Biochemist: A tryptophan set among acidic residues marks the site on our target, a DUF6527 family protein from Gammaproteobacteria. The binder is a nanobody.

The target sequence is: MIWLARIWAAIRKVVSRWFETELRTYRVEGDTLPKYIHSNHLIHLVDDGESWSAAFMCPCGCGDVLEVALIKNARQSWTLSVDAENRPTLHPSIWRTTGCRSHFWIRKGHIHWCGKTG

The starting nanobody is: QVQLQESGGGLVAAGGSLRLSCAASGNVFDIRGMGWYRQAPGKERELVASIKLGRSPKYADSVKGRFTISRDNAKNTVYLAMASLKPEDTAVYYCAANLFSVNAPPSSSGYGYKYWGQGTQVTVSS

Structure prediction before any mutation:
């Protein structure tokens, strides 16, 4: 009985990771986004050796690709930090004023929603 | 939204110079980059020059050393100074701009600029 419970827990842990939405950072050189962006990736565009932008699929499932500025010259810019497991954190939150109007944080690859959109 | 207005095109003799202008209006603080494209009759649209926020300009090989792109941030205007013009430079020149897209539908990758001007004709006579 103990052996079956340990095996089942291990299987569950592996299976849950397959369905868990957890972002990983994927570095792309240049100023042009790939045509396809995997739903579990945050694309870190690095142009001429400096951070340019972060891009990812909107986590609400609407199908939009979002791109936020990492450069300081933009009117609104974000900071990206990446941990040892390549999990991204963006600061501040993402607040869409058009489209699905989602409001969320990305912290250590996970989406933290900011309550109701209205 | 951003609106682009081109000016400065026209007829010029080979070896001459022109200066194109593209003024941007609207939510211009989110412009990540602007560029000039051209399209000659029967040809595909091609990138001529681009300038991105906080980055050095880039040029098509065919215009390097003859064309200079510059940006006046105070006027939200990009310029294309064209010197040593050749008949092969004859085309409609389009201004284009991209935004960071947090509050807008995504633009396509590559040279899929979201905002385009109406174009200005440049004709270089032999």
């Amino acid at each position: 009985m103990i052996w079956l419970a340990r095996i089942w827990a291990a299987i569950r842990k592996v299976v849950s990771r397959w369905f868990e939405t957890e972002l990983r950072t994927y570095r792309v050189e240049g100023d042009t986004l790939p045509k396809y962006i995997h739903s579990n990736h945050l694309i870190h565009l690095v142009d001429d050796g400096e951070s340019w932008s972060a891009a990812f699929m909107c986590p609400c499932g609407c199908g939009d690709v979002l791109e936020v500025a990492l450069i300081k010259n933009a009117r609104q810019s974000w900071t990206l930090s990446v941990d040892a497991e390549n999990r991204p954190t963006l600061h501040p939150s993402i607040w869409r004023t058009t489209g699905c109007r989602s409001h969320f944080w990305i912290r250590k690859g996970h989406i933290h929603w900011c309550g109701k959109t209205g | 939204q951003v609106q682009l207005q081109e000016s400065g095109g026209g007829l010029v003799a080979a070896g001459g110079s022109l200066r194109l202008s593209c003024a941007a209006s609207g939510n211009v603080f989110d412009i990540r980059g602007m560029g000039w494209y051209r399209q000659a009759p029967g040809k595909e649209r091609e990138l001529v020059a681009s300038i991105k926020l906080g980055r050095s300009p880039k040029y098509a090989d065919s215009v390097k050393g003859r064309f200079t792109i510059s940006r006046d941030n105070a006027k939200n205007t990009v310029y294309l100074a064209m010197a040593s013009l050749k008949p092969e430079d004859t085309a409609v020149y389009y201004c284009a701009a991209n935004l960071f897209s947090v509050n807008a539908p995504p633009s396509s990758s590559g040279y899929g600029y979201k905002y385009w001007g109406q174009g200005t004709q440049v004709t270089v006579s032999s």

How do they meet?

Structural biologist: Every structure and every effect on binding here comes from computation, not from measurement. Numbering runs sequentially along each chain, without an antibody scheme. The tryptophan is target W52, and binder R32, K52, R55 and F100 gather around it, the first three also forming salt bridges with target carboxylates. In CDR3, binder S101 pairs its backbone with that of target E67, and binder N103 reaches target T97 and T98.

Biochemist: What does L99T do in the binder's CDR3?

Structural biologist: Predicted binding is about the same, so the starting design remains the current lead. Leucine and threonine both merely graze target E67, which suggests that this side chain contributes little directly. Elsewhere, binder N103 loses its backbone hydrogen bond to target T98.

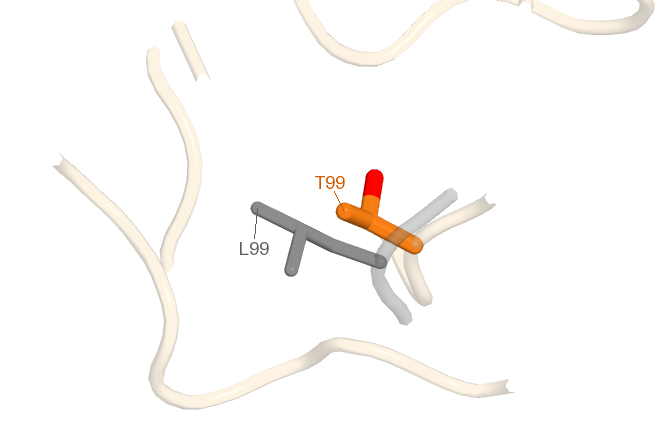
Binder L99T, with the old side chain gray and the new one orange; target residues, blue in the close-ups, are too distant to appear here. In every panel, a dashed line is a polar contact in that particular model; only those that persist from model to model count as bonds in the text.

Biochemist: How about R32Y in CDR1 together with K52R in CDR2?

Structural biologist: The variant comes out roughly level in the prediction and is not kept. Binder Y32 still lies against target W52, but gives up the arginine's salbridge partner, target E67, and its hydrogen bond to the target D31 backbone. Binder R52 keeps the lysine's contacts and adds a salt bridge to target D47. The loss and gain may offset each other.

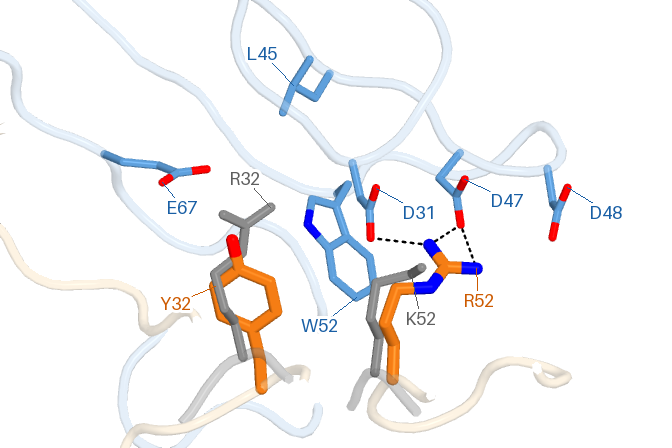
Binder R32Y and K52R with target D31, D47, W52 and E67.

Biochemist: And D30Q, in CDR1?

Structural biologist: The modelled interaction is essentially unchanged, and the current lead stands. The aspartate's salt bridge to target R75 gives way to contact with target A74 and hydrogen bonds to the backbone of R75 and Q76. Binder F100 and N103 shed some contacts, but overall it looks like an even trade.

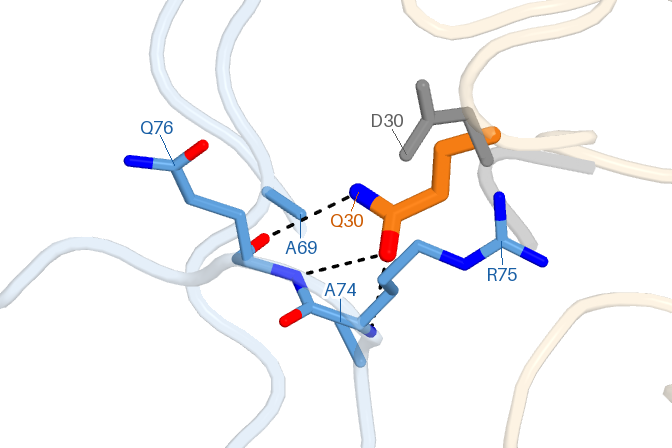
Binder D30Q with target A74, R75 and Q76.

Biochemist: What happens with L53F in CDR2?

Structural biologist: It is a poorer predicted binder and is dropped. The leucine nestles against target I71, N73 and A74. The variant cannot be placed reliably, so its contacts are unknown, but a rigid aromatic ring may fit that loop less well.

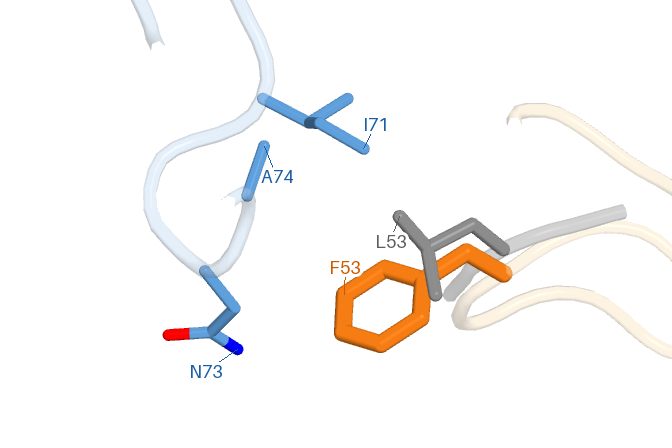
Binder L53F with target I71, N73 and A74.

Biochemist: Suppose CDR3 takes both L99S and N103R?

Structural biologist: That pair comes out behind in the prediction, leaving the current lead in place. Binder N103 hydrogen-bonds to target T97 and T98, and a long, charged arginine might disrupt that arrangement. With no dependable binding geometry for the variant, though, I cannot separate its effect from that of L99S.

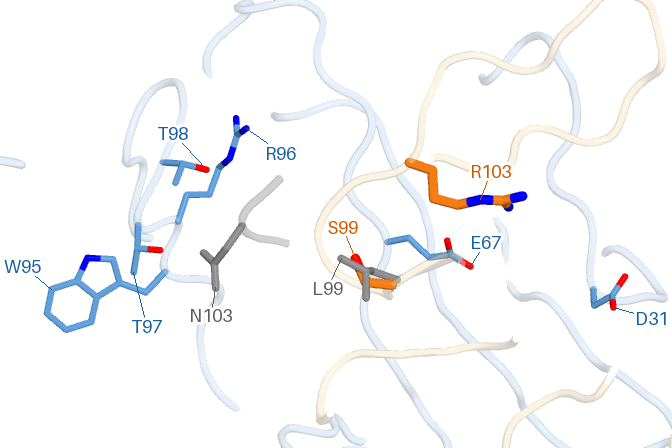
Binder L99S and N103R, laid onto the earlier design's pose, with target E67, W95, T97 and T98.

Biochemist: What about P106A, further along CDR3?

Structural biologist: Predicted binding is stronger, and this becomes the current lead. The proline rests against target D64 and V65, whereas the alanine makes a backbone-to-backbone hydrogen bond with V65. Proline has no amide hydrogen and restricts the backbone, so replacing it plausibly lets the loop pair with that target strand. Binder P105 also settles against target D64.

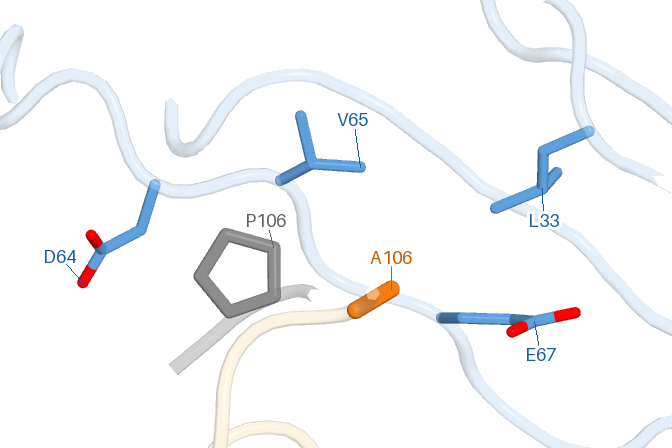
Binder P106A with target L33, D64, V65 and E67.

Biochemist: With A106 in place, what does P105R do?

Structural biologist: It is predicted to destabilize the complex greatly, so it is not adopted. The proline that touches target D64 is gone, and no trustworthy pose emerges. An arginine beside an aspartate sounds attractive, but this loop may be unable to accommodate the swap as it stands.

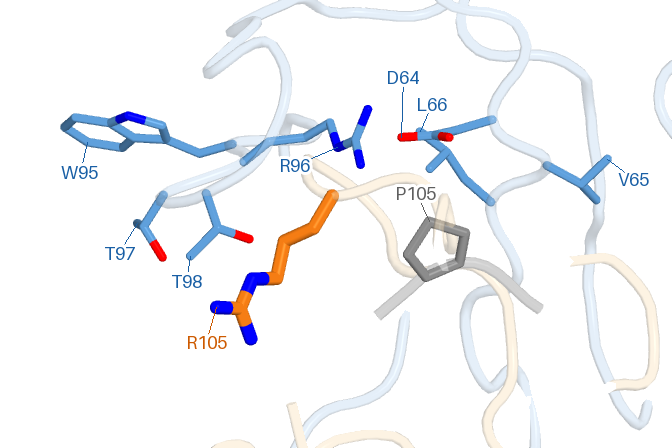
Binder P105R, laid onto the earlier design's pose, with target D64, V65, W95 and R96.

Biochemist: How do K52R, L53Y and S108I fare together?

Structural biologist: They come out far behind in the prediction and are discarded. In the current lead, binder K52 forms salt bridges with target D31 and D47, binder L53 touches target I71 and A74, and binder S108 hydrogen-bonds to the target K35 backbone. The variant's placement is uncertain. Tyrosine echoes the earlier aromatic substitution at binder position 53, but any of the three could contribute.

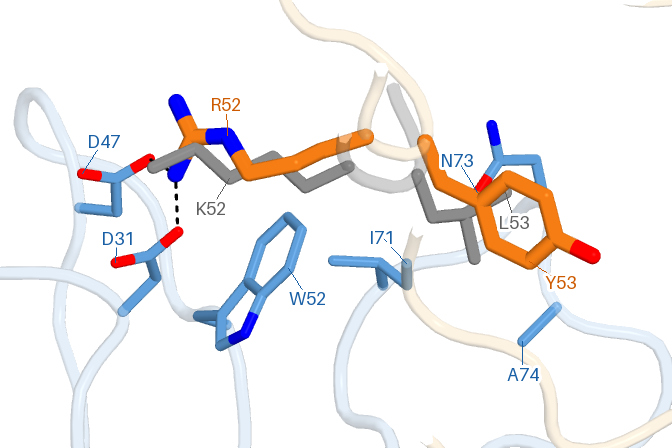
Binder K52R and L53Y with target D31, D47, W52, I71 and A74.

Biochemist: And F29Y in CDR1 with S56P in CDR2?

Structural biologist: The modelled interaction gets stronger, and both mutations join the current lead. Binder F29 only brushes target R75 and Q76, while Y29 lies against target Q76 and W78. Binder position 56 makes no lasting contact either way, though proline could stiffen CDR2. Either mutation might explain the gain, which comes despite the loss of the backbone bond between binder S101 and target E67.

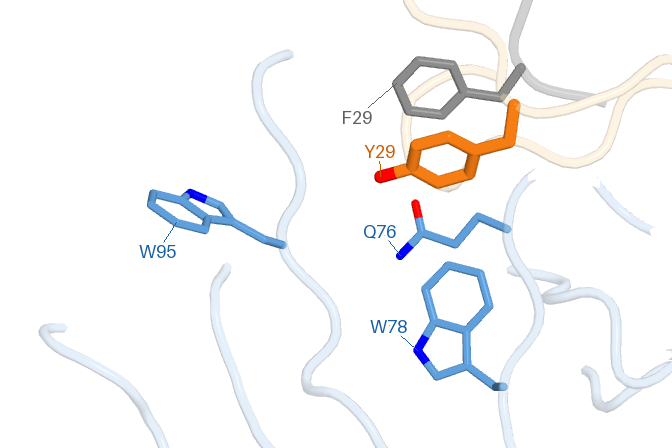
Binder F29Y with target Q76, W78 and W95.

Biochemist: What does K52L do on that background?

Structural biologist: Predicted binding is weaker, so the current lead keeps its lysine. Leucine still touches target D31 and W52, but cannot form the salt bridges to target D31 and D47. Losing those with no replacement probably accounts for the cost. Binder D30 also lets go of target R75.

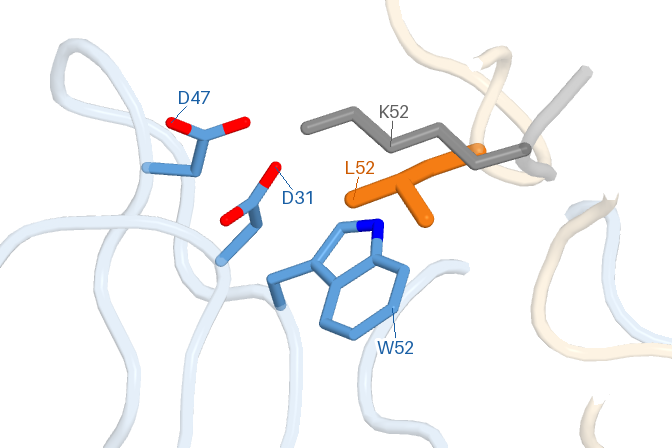
Binder K52L with target D31, D47 and W52.

Biochemist: And P105R, now that Y29 and P56 are present?

Structural biologist: This is a far poorer predicted binder, and it is set aside. Once more the proline against target D64 is removed and the complex cannot be modelled with confidence. The changes in the other loops do not appear to help CDR3 accept the arginine.

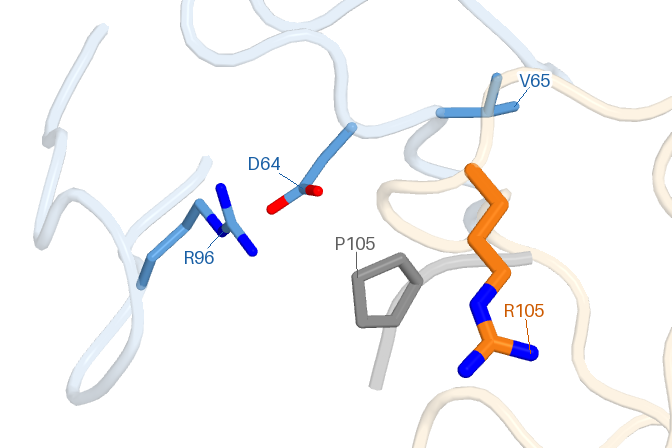
Binder P105R, laid onto the earlier design's pose, with target D64, V65 and R96.

Biochemist: What if K52L and P105R are combined?

Structural biologist: The modelled interaction gets much weaker, and the current lead is unchanged. Binder L52 touches target D31 and W52 without the lysine's salt bridges, although binder K58 now pairs with target D47. Binder R105 only skims target D64 and T98, seemingly a poor substitute for the proline's contact with D64.

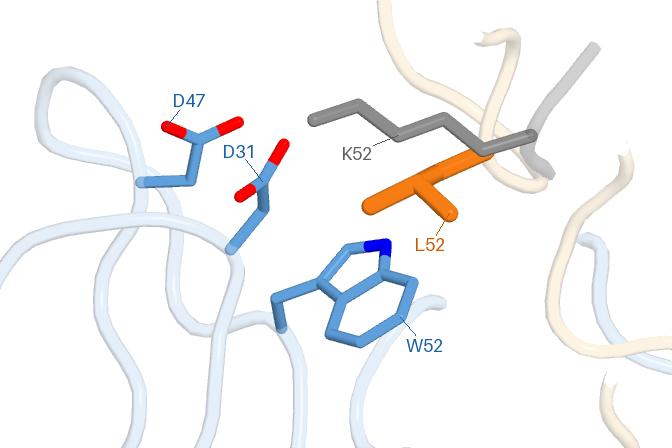
Binder K52L in the double mutant, with target D31, D47 and W52.

Biochemist: How about L53T with S108G?

Structural biologist: Predicted binding is much weaker, so neither is retained. Binder T53 keeps contact with target I71 but exchanges target A74 for N73, and binder G108 loses the serine's contact with target V65. Less hydrophobic surface in CDR2 and a looser CDR3 are both plausible causes.

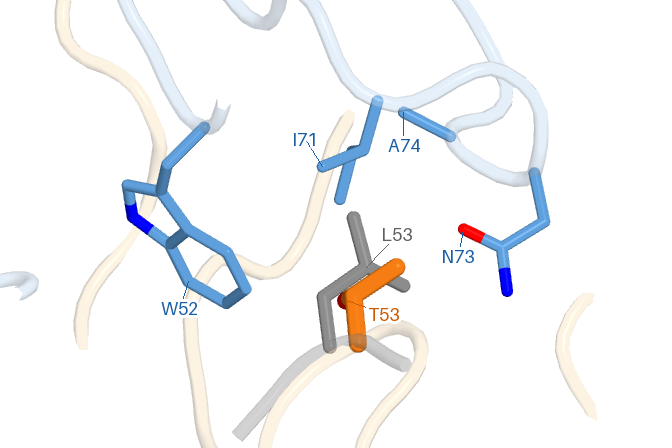
Binder L53T with target W52, I71, N73 and A74.

Biochemist: What does F100L do in CDR3?

Structural biologist: It comes out far behind in the prediction, and the phenylalanine stays. In the current lead, its ring spans target S53, E67, V68 and A69. The leucine variant has no reliable pose, but I infer that a smaller, branched side chain cannot cover those strands as a flat ring does.

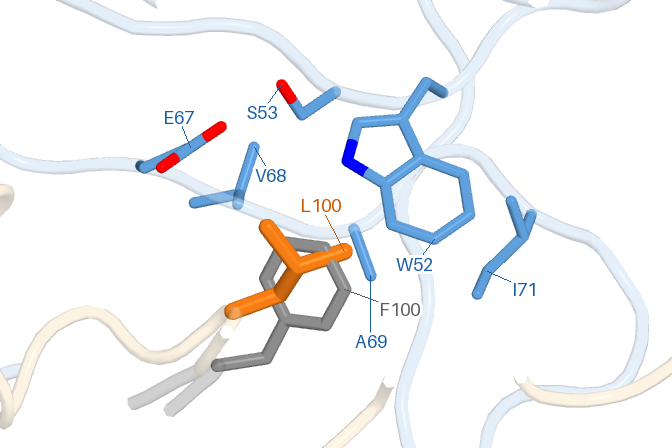
Binder F100L with target W52, S53, E67, V68 and A69.

Biochemist: And K52L, A104G and P105R together?

Structural biologist: That combination is predicted to stabilize the complex, and it becomes the current lead. The nanobody shifts on the target. Binder L52 keeps contact with target D31 and W52 while losing the salt bridges, but binder K58 now pairs with target D31, and binder R55 gains contact with target D47 and E50. Binder G104 lightly touches target W95 and T97, where alanine has no steady partner. Binder R105 sits near target R75, a like charge, in place of the proline's contact with target D64.

Only A104G distinguishes this variant from the K52L and P105R pair, so glycine makes the difference in this setting. Its own contacts hardly explain that. Its backbone freedom may allow the loop to adopt the new arrangement.

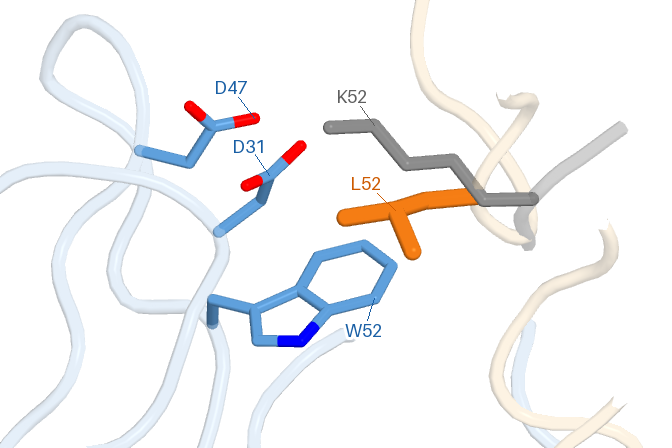
Binder K52L in the triple mutant, with target D31, D47 and W52.

Biochemist: From there, what about F100L with S107R?

Structural biologist: It is a much poorer predicted binder and is not kept. Binder F100 covers target W52, E67, V68 and A69 in the current lead, while binder S107 has no persistent contact. The variant cannot be positioned with confidence. Losing the ring is the likely cause, given F100L alone, though the arginine may contribute.

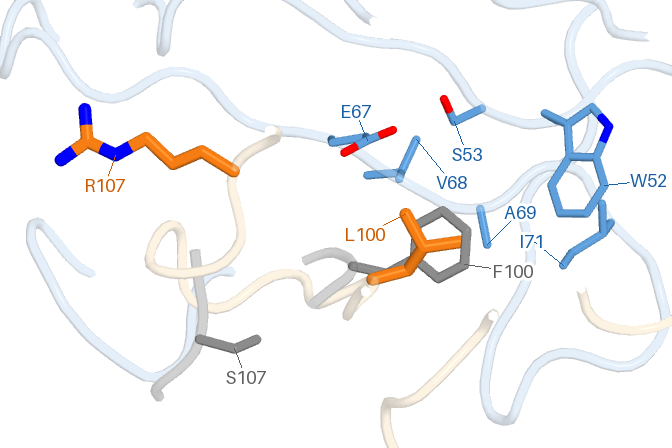
Binder F100L and S107R with target W52, E67, V68 and A69.

Biochemist: Which design is best overall?

Structural biologist: The one carrying F29Y, K52L, S56P, A104G, P105R and P106A. It comes out far ahead of the start in the prediction, with moderate confidence in its modelled interface.

Its sequence is: QVQLQESGGGLVAAGGSLRLSCAASGNVYDIRGMGWYRQAPGKERELVASILLGRPPKYADSVKGRFTISRDNAKNTVYLAMASLKPEDTAVYYCAANLFSVNGRASSSGYGYKYWGQGTQVTVSS

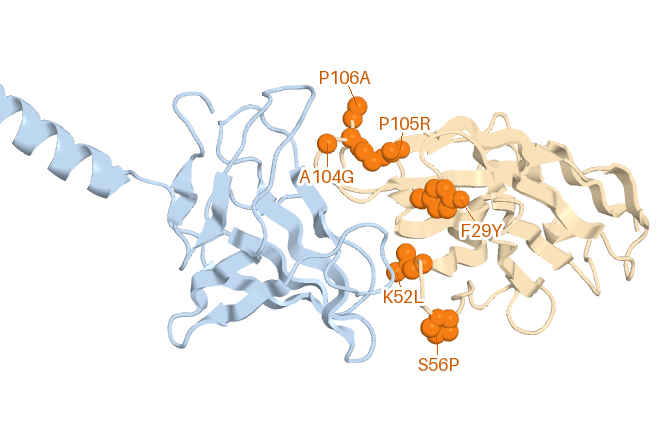
The whole final complex, with the target pale blue, the binder pale orange and side chains that differ from the start as orange spheres.

Biochemist: So what does this target want from a binder?

Structural biologist: The predictions favor an aromatic ring at binder position 100, over target W52 and the strand from E67 to A69, and a leucine at binder position 53, against target I71 and A74. They also favor positive charges facing the acidic surroundings: binder R32 pairs with target E67, binder R55 with target D47 and D48, and binder K58 with target D31 and D47. Tyrosine at binder position 29, near target R75, is favored together with binder P56.

In CDR3, backbone shape seems to matter as much as side chains. Binder S101 pairs with the target E67 backbone, and binder N103 ends up among target Q76, W78, I94 and W95. Alanine is preferred over proline at binder position 106, while binder L52 and R105 come out ahead only alongside G104. The predictions argue against introducing either without that glycine, against an aromatic residue at binder position 53, and against trading the ring of binder F100 for leucine.